The binder covers a largely hydrophobic surface of an SgcJ/EcaC family oxidoreductase from Sphingomonadales. Leucine and valine side chains on the target's strands lie beside a methionine-bearing helix, bordered by loops that contribute several prolines and an aspartate. The binder, a helical miniprotein of 82 residues, meets this surface mainly through its first helix.

Target sequence: MRKSLLLLTVPALLTACQASETPADDPAGASAAATADTGAEEQAIRQQVDRWLQLVEAKDAETIAGLYTEDGAVMPPNAPIGKGRAAIKETWAAMMQTPGFALTFEPEEILVAASGDLALDRGTYRLTVAPDGTPVTDTGKYVVVWRNVGGEWKAAADIFNSDLPAGGG

Starting binder sequence: NDPNARPTVSEVIQMQIALPFARSTLRAAGILSPDNPELEREFDEIAREMLRTGGRGVPPEIARRYEELYAEGKRKVAELNQ

A model of the two together, with the target as the first chain:
């Protein structure tokens, strides 16, 4: 009759099963999913920048103001903050009416928050004016804080300033 | 300081943002109005020179006239708020 003396096969398998209890924290899987969402939102913001540049070309201050949140702000150098869409429209209209006005800008880095509803856009601009008929060109940098409102990215804050020294040409 | 120096882009943009604010003050004071087209034209010429220079090296007669109008405008607005 069977004396089962071969019960010694159990211990090694239990240790292996216990050692792998953290597969739910796969950083690669979580990182890949977060990167895909962040990448799509960055692309959407870059599309808004492209639309904004087209509106600048058209000098459409009313529609540019609509790219901001209702309580948004534009913050030009050495001037009061323009708060709300009416003040933003007036600020953009004034700037774009400058003789010889031409502006381009480009994001250098877009950082979308993990929540997917807030982003930081840091970039550069090139601005030309011709107040006496002769063009002068400047470069500078900006920060735009973007919010996702109803599935659309809108500028909540927009600050910029020149690379040139103050009081210098 | 150099009267022949060209204004910076920032000086031009700053001036272009500021001039509508000054015009609004003069209108609130009753100095500028549709009923006084000579003063409207004069202010338009002042504003053009302020923009052209970016506020740097403004012709003295233009700067003086701007200051006179704006000082009168501020005084009248202060009186209306009493």
């Amino acid at each position: 009759m069977r004396k089962s003396l071969l019960l010694l096969t159990v211990p090694a398998l239990l240790t292996a099963c216990q050692a792998s209890e953290t597969p739910a924290d796969d950083p690669a899987g979580a990182s890949a999913a977060a990167t895909a969402d962040t990448g799509a939102e960055e692309q959407a913001i870059r599309q808004q920048v492209d639309r904004w540049l087209q509106l600048v070309e058209a000098k459409d201050a009313e529609t540019i103001a609509g790219l901001y949140t209702e309580d948004g702000a534009v913050m030009p150098p050495n001037a009061p903050i323009g708060k709300g869409r009416a003040a933003i429209k007036e600020t953009w209209a004034a700037m774009m009416q400058t003789p010889g006005f031409a502006l381009t800008f480009e994001p250098e880095e877009i950082l979308v928050a993990a929540s997917g509803d807030l982003a930081l856009d840091r970039g550069t601009y090139r601005l030309t004016v011709a107040p006496d008929g002769t063009p002068v060109t400047d470069t500078g940098k900006y920060v735009v804080v973007w919010r996702n409102v109803g599935g659309e990215w809108k500028a909540a804050a927009d600050i910029f300033n020149s690379d040139l020294p103050a009081g210098g040409g | 300081n150099d009267p022949n120096a060209r204004p910076t882009v920032s000086e031009v943009i700053q001036m272009q943002i500021a001039l509508p604010f000054a015009r609004s003050t003069l209108r609130a004071a009753g100095i500028l109005s549709p009923d006084n087209p000579e003063l409207e034209r004069e202010f338009d010429e002042i504003a053009r020179e302020m923009l052209r220079t970016g506020g740097r090296g403004v012709p003295p007669e233009i700067a003086r006239r701007y200051e006179e109008l704006y000082a009168e405008g501020k005084r009248k607005v202060a009186e209306l708020n009493q």

Every structure and outcome here comes from a structure prediction model, and nothing has been measured. Each mutant is made from, and compared with, the reference: the best design so far, initially the starting binder. All substitutions are in the binder.

## Mutant 1: positions 6 and 52

This mutant has asparagine in place of Arg6 and tyrosine in place of Arg52. Arg6, in a loop, forms a salt bridge with target Asp132 and a hydrogen bond to the Thr134 backbone, while Arg52, on the second helix, leans against Asp132.

The pair ranks worse, and the model cannot place it reliably. Removing two positive charges beside an aspartate is a plausible cause, though their contributions cannot be separated.

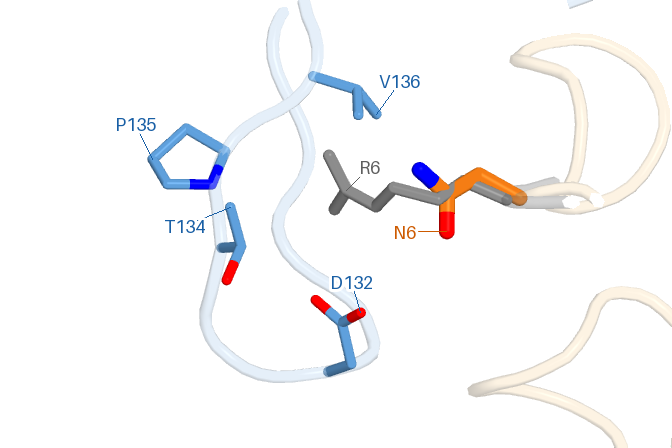
Asparagine in place of Arg6, overlaid on the reference pose near target Asp132 and Thr134, with the old side chain gray, the new orange and the target blue. Each close-up shows one of several predicted models, with close polar atoms joined by dashes; the text counts only contacts that most of the models share.

## Mutant 2: position 13

Lysine goes in place of Ile13, a first-helix residue that nestles against target Met95, Phe101 and Leu127.

The result is a predicted loss, with no dependable binding geometry. These nonpolar neighbors probably offer nothing to repay the cost of stripping water from a charged group.

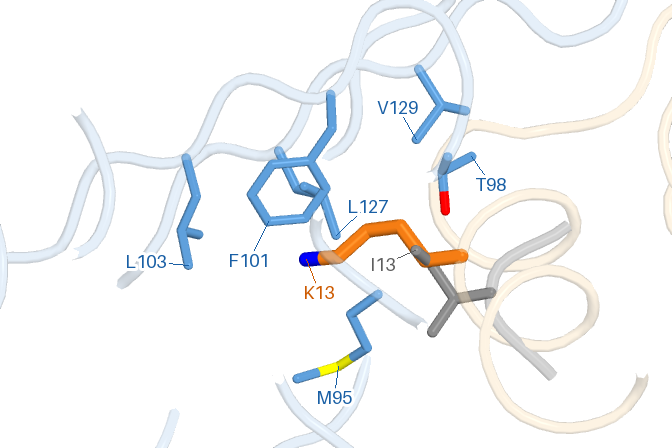
Lysine in place of Ile13, overlaid on the reference pose near target Met95, Phe101 and Leu127.

## Mutant 3: positions 9 and 56

Here leucine stands in place of Val9, and glutamine in place of Arg56. Val9, on the first helix, contacts target strand residues Leu127, Val129, Val136, Thr137 and Asp138. Arg56 reaches from a loop to hydrogen-bond with the target backbone at Gly167.

The combination is predicted to be harmful, and its placement is uncertain. Crowding at position 9, loss of the hydrogen bond, or both could be responsible.

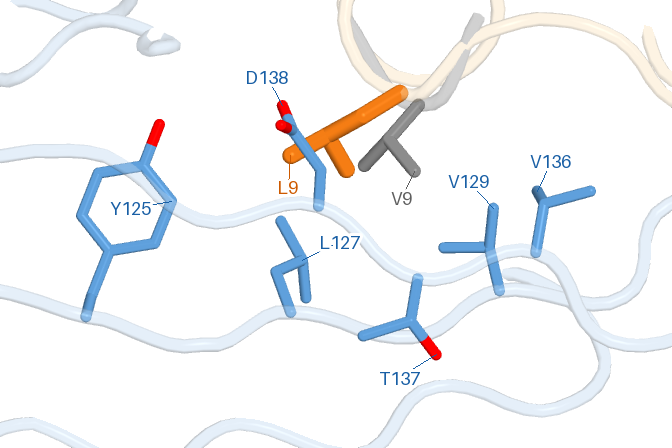
Leucine in place of Val9, overlaid on the reference pose near target Tyr125, Leu127 and Val136.

## Mutant 4: position 13

Arginine is tried in place of Ile13, which faces the target's Met95, Phe101 and Leu127.

It ranks worse and yields no trustworthy pose. Like lysine, arginine has a hydrocarbon stem, but its length and charged tip seem ill suited to this patch.

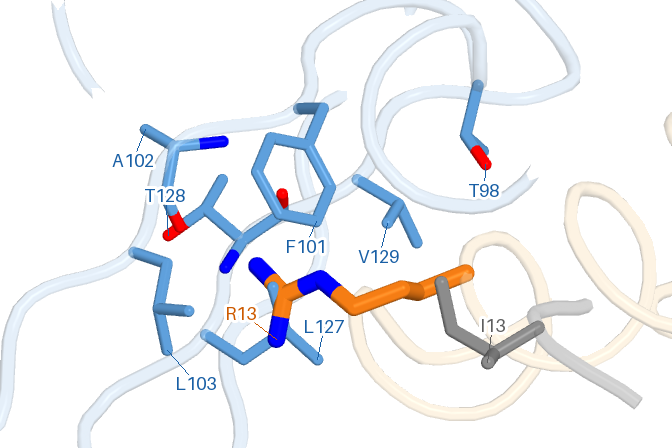
Arginine in place of Ile13, overlaid on the reference pose near target Phe101 and Leu127.

## Mutant 5: positions 9 and 16

Leucine in place of Val9 now accompanies isoleucine in place of Gln16. Val9 rests on the target's strands, and Gln16, two helical turns along, touches target Thr98.

A predicted loss follows, with the new contacts unresolved. Leucine is shared with mutant 3, which casts suspicion on it, but neither mutant tests it alone.

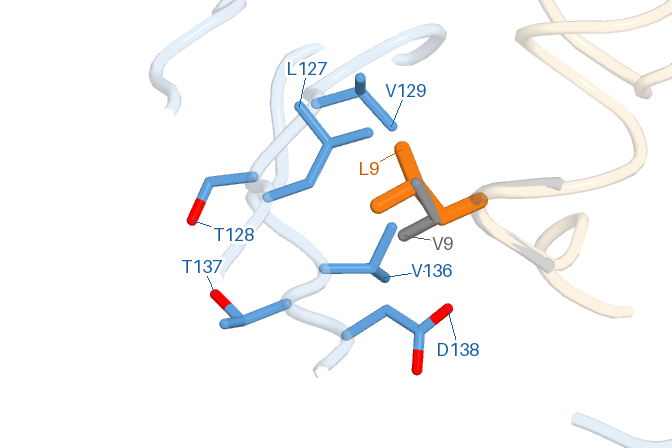
Leucine in place of Val9, overlaid on the reference pose near target Leu127, Val129 and Val136.

## Mutant 6: positions 14 and 51

The substitutions are alanine in place of Gln14 and valine in place of Leu51. Gln14, on the first helix, meets target Asn78, and Leu51, on the second, meets target Pro99.

This mutant ranks better and becomes the reference. Ala14 still touches Asn78, whereas Val51 only grazes Pro99 and Pro131. Binder Ile13 and Ile17 gain contacts with target Thr98 and Thr91, respectively, while binder Thr8 and Val9 lose theirs with Gly168 and Thr137. Smaller side chains may let the helix settle differently, but neither substitution can take the credit alone.

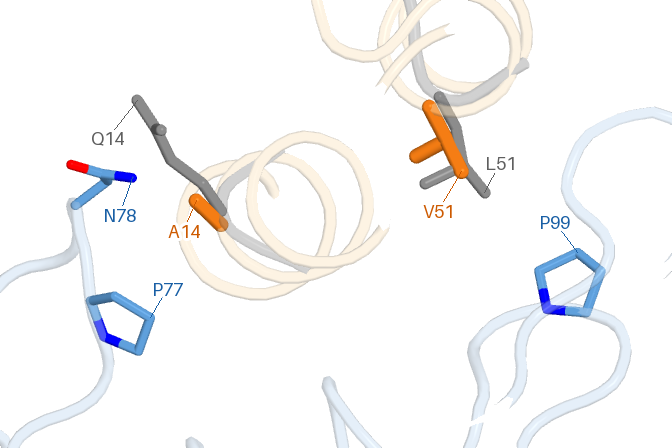
Alanine in place of Gln14 and valine in place of Leu51, with target Pro77, Asn78 and Pro99.

## Mutant 7: positions 10 and 52

Next come leucine in place of Ser10 and lysine in place of Arg52. Ser10, on the first helix, lightly brushes target Pro77, Asn78, Asp138 and Ser162, while Arg52 contacts Asp132.

Together they are predicted to be harmful, leaving the binder's position in doubt. Leucine may suit that fairly polar spot poorly, or lysine may not reproduce arginine's contact despite keeping its charge.

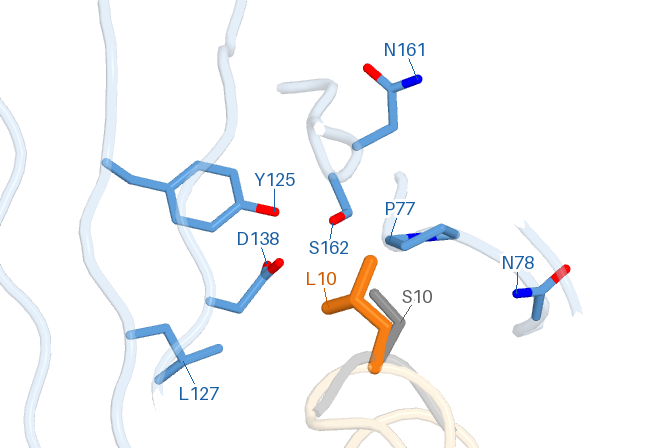
Leucine in place of Ser10, with target Pro77, Asn78, Asp138 and Ser162.

## Mutant 8: positions 33 and 36

Aspartate goes in place of both Ser33 and Asn36, loop residues with no consistent target contact.

The ranking is essentially unchanged, so the reference stays. Neither aspartate engages the target, which probably explains why the added charge is tolerated.

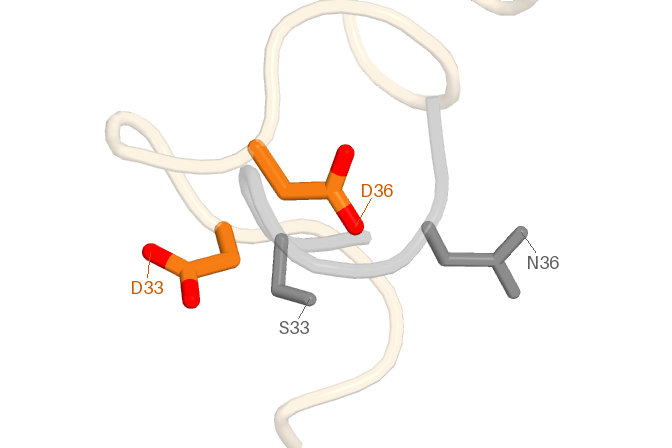
Aspartate in place of Ser33 and Asn36, with no target residue near enough to draw.

## Mutant 9: positions 1 and 13

Glutamate in place of Asn1 is paired with threonine in place of Ile13. The terminal Asn1 has no lasting partner, whereas Ile13 now touches target Met95, Thr98, Phe101, Leu127 and Val129.

The mutant ranks worse and cannot be positioned with confidence. A smaller, more polar residue likely covers the hydrophobic patch less well, although the glutamate may also contribute.

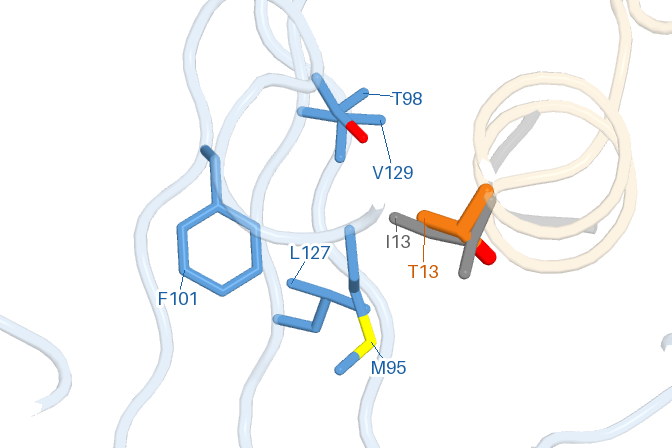
Threonine in place of Ile13, with target Met95, Phe101 and Leu127.

## Mutant 10: positions 1 and 10

This mutant carries isoleucine in place of Asn1, which makes no regular contact, and histidine in place of Ser10, which skims the target around Pro77 and Ser162.

The pair is predicted to be harmless but brings no advantage, and is not kept. Ile1 stays free, His10 presses against Pro77 and Ser162, and binder Val9 regains target Thr137. More contact does not necessarily mean a better rank.

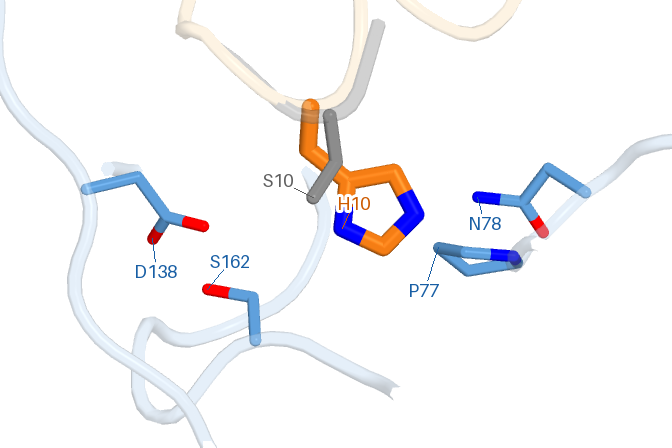
Histidine in place of Ser10, with target Pro77, Asn78, Asp138 and Ser162.

## Mutant 11: position 21

Serine is put in place of Phe21, a first-helix residue that only just reaches target Glu90.

It is a predicted gain and is carried forward. Ser21 makes no persistent target contact, and the binder shifts its pose. Removing a bulky, scarcely used ring may permit better seating, but the contacts alone do not explain the gain.

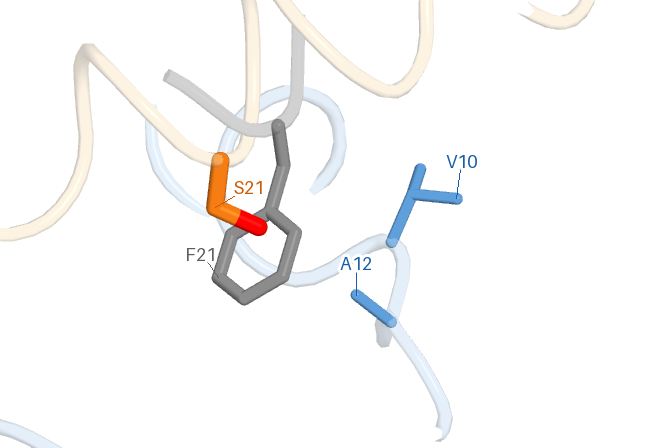
Serine in place of Phe21, with the old binder overlaid on the new pose and target Val10 and Ala12 drawn.

## Mutant 12: positions 11 and 20

The first helix receives glycine in place of Glu11 and threonine in place of Pro20. Glu11 has a marginal contact with target Gly167, and Pro20 sits against target Ala94.

The combination is predicted to be helpful, and both substitutions enter the reference. The pose moves again, with Thr20 still on Ala94 and Gly11 lacking a stable partner. Proline cannot donate a backbone hydrogen bond, so replacing it may relax the helix, though this pair does not isolate that effect.

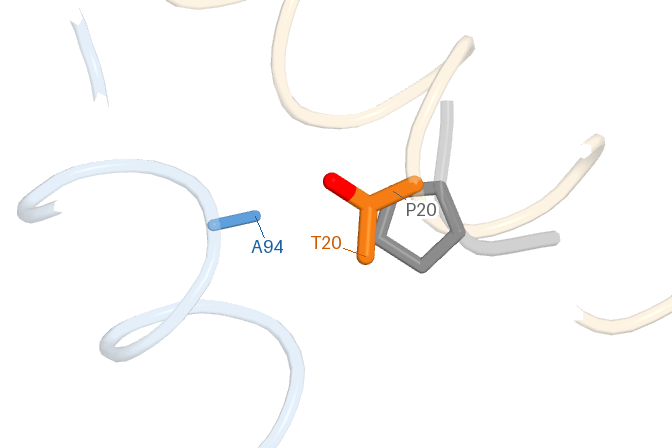
Threonine in place of Pro20, beside target Ala94.

## Mutant 13: positions 51 and 52

The second helix takes tryptophan in place of Val51 and tyrosine in place of Arg52. Val51 lies at the edge of contact with target Pro99 and Pro131, and Arg52 rests on Asp132.

This ranks far worse. Trp51 reaches both prolines, but Tyr52 loses hold of the target. Giving up the arginine beside Asp132, as in mutant 1, may outweigh the added packing, or tryptophan may itself be too bulky.

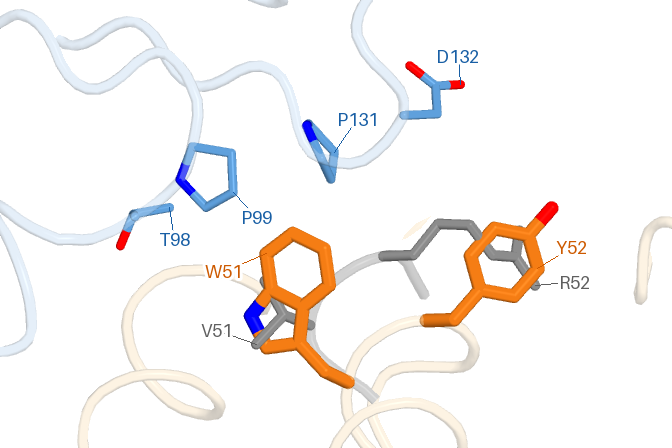
Tryptophan in place of Val51 and tyrosine in place of Arg52, with target Pro99, Pro131 and Asp132.

## Mutant 14: positions 11 and 51

Glutamate in place of Gly11 and leucine in place of Val51 restore two starting residues. Gly11 has no regular target partner, and Val51 scarcely reaches target Pro99 and Pro131.

A predicted gain makes this the reference. Leu51 sits against Pro99, while Glu11 forms no lasting contact. Leucine's reach may help, as may glutamate's greater helix propensity. Substitutions carried along in a favorable pair are therefore worth retesting.

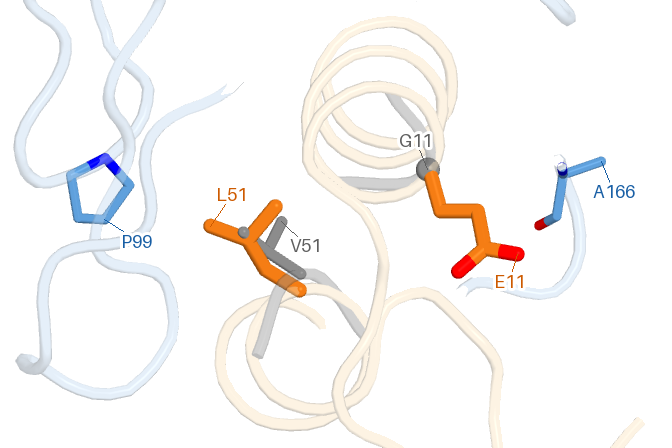
Leucine in place of Val51 and glutamate in place of Gly11, with target Pro99 and Ala166.

## Mutant 15: position 7

Leucine goes in place of Pro7, which grazes target Pro131 from the loop before the first helix.

The substitution is predicted to be harmful. Leu7 finds no steady partner, although binder Val9 picks up target Thr137. Proline's rigidity may help hold the neighboring Arg6 in position.

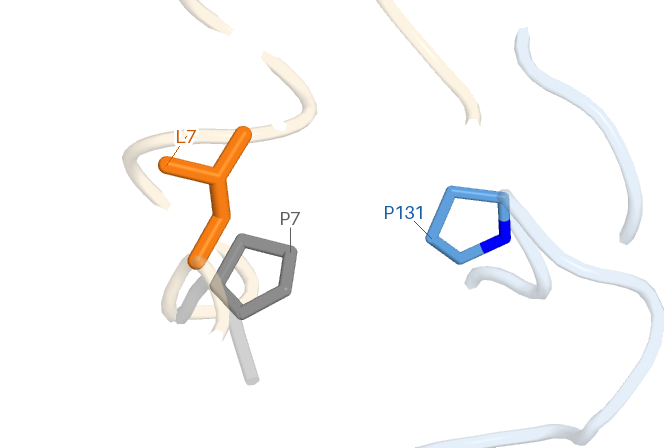
Leucine in place of Pro7, near target Pro131.

## Mutant 16: positions 8 and 16

Tyrosine in place of Thr8 comes with methionine in place of Gln16. The loop residue Thr8 faintly touches target Gly168, and Gln16 lies against Thr98.

The outcome is a predicted loss. Tyr8 contacts target Leu164 and Gly168, and Met16 contacts Gln97 and Thr98. Both thus touch more of the target, which leaves the loss unexplained.

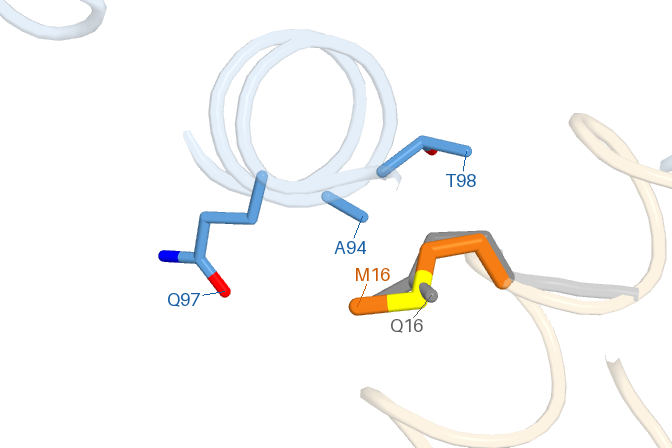
Methionine in place of Gln16, with target Ala94, Gln97 and Thr98.

## Mutant 17: position 9

Leucine in place of Val9 is now tested alone. In this reference, Val9 fits against target Leu127, Val129, Val136 and Asp138.

The predicted loss is large. Leu9 keeps those partners and adds Thr137, but binder Ile13 loses target Val129. The longer side chain may prop the helix away from the strands, a reading consistent with mutants 3 and 5.

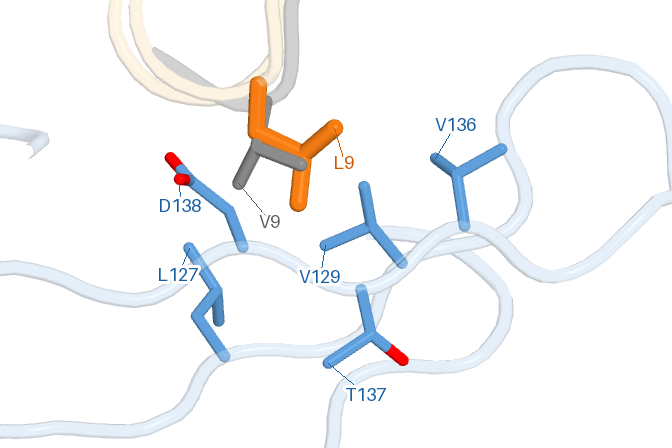
Leucine in place of Val9, with target Leu127, Val129, Val136, Thr137 and Asp138.

## What the target favors

The best design overall is mutant 14: NDPNARPTVSEVIAMQIALTSARSTLRAAGILSPDNPELEREFDEIAREMLRTGGRGVPPEIARRYEELYAEGKRKVAELNQ

It ranks far better than the start and has a confidently predicted interface. It retains alanine in place of Gln14, threonine in place of Pro20 and serine in place of Phe21, of which only the serine is tested alone.

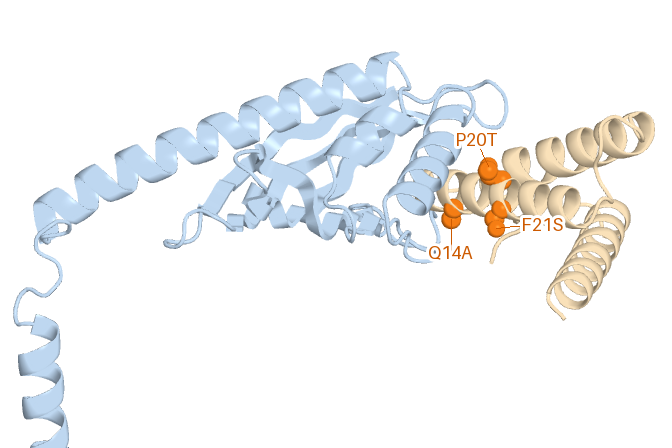
The final complex, with the target pale blue, the binder pale orange and side chains that differ from the start as orange spheres.

The predictions favor a closely fitted hydrophobic face on the binder's first helix. Val9 and Val12 lie against the target's strands, Ile13 against Met95, Phe101, Leu127 and Val129, and Ile17 against Pro76, Ala79 and Met95. Position 9 prefers compact valine to leucine, and position 13 prefers nonpolar isoleucine to the charged or polar alternatives tried. Modest side chains at binder positions 14, 20 and 21 flank this core.

At the rim, the favored design keeps Arg6 and Arg52 beside target Asp132, Arg56 at the Gly167 backbone and Leu51 on Pro99, along with its own Pro7. The predictions argue against burying charge in the core, removing the arginines near Asp132, or enlarging side chains merely to add contact.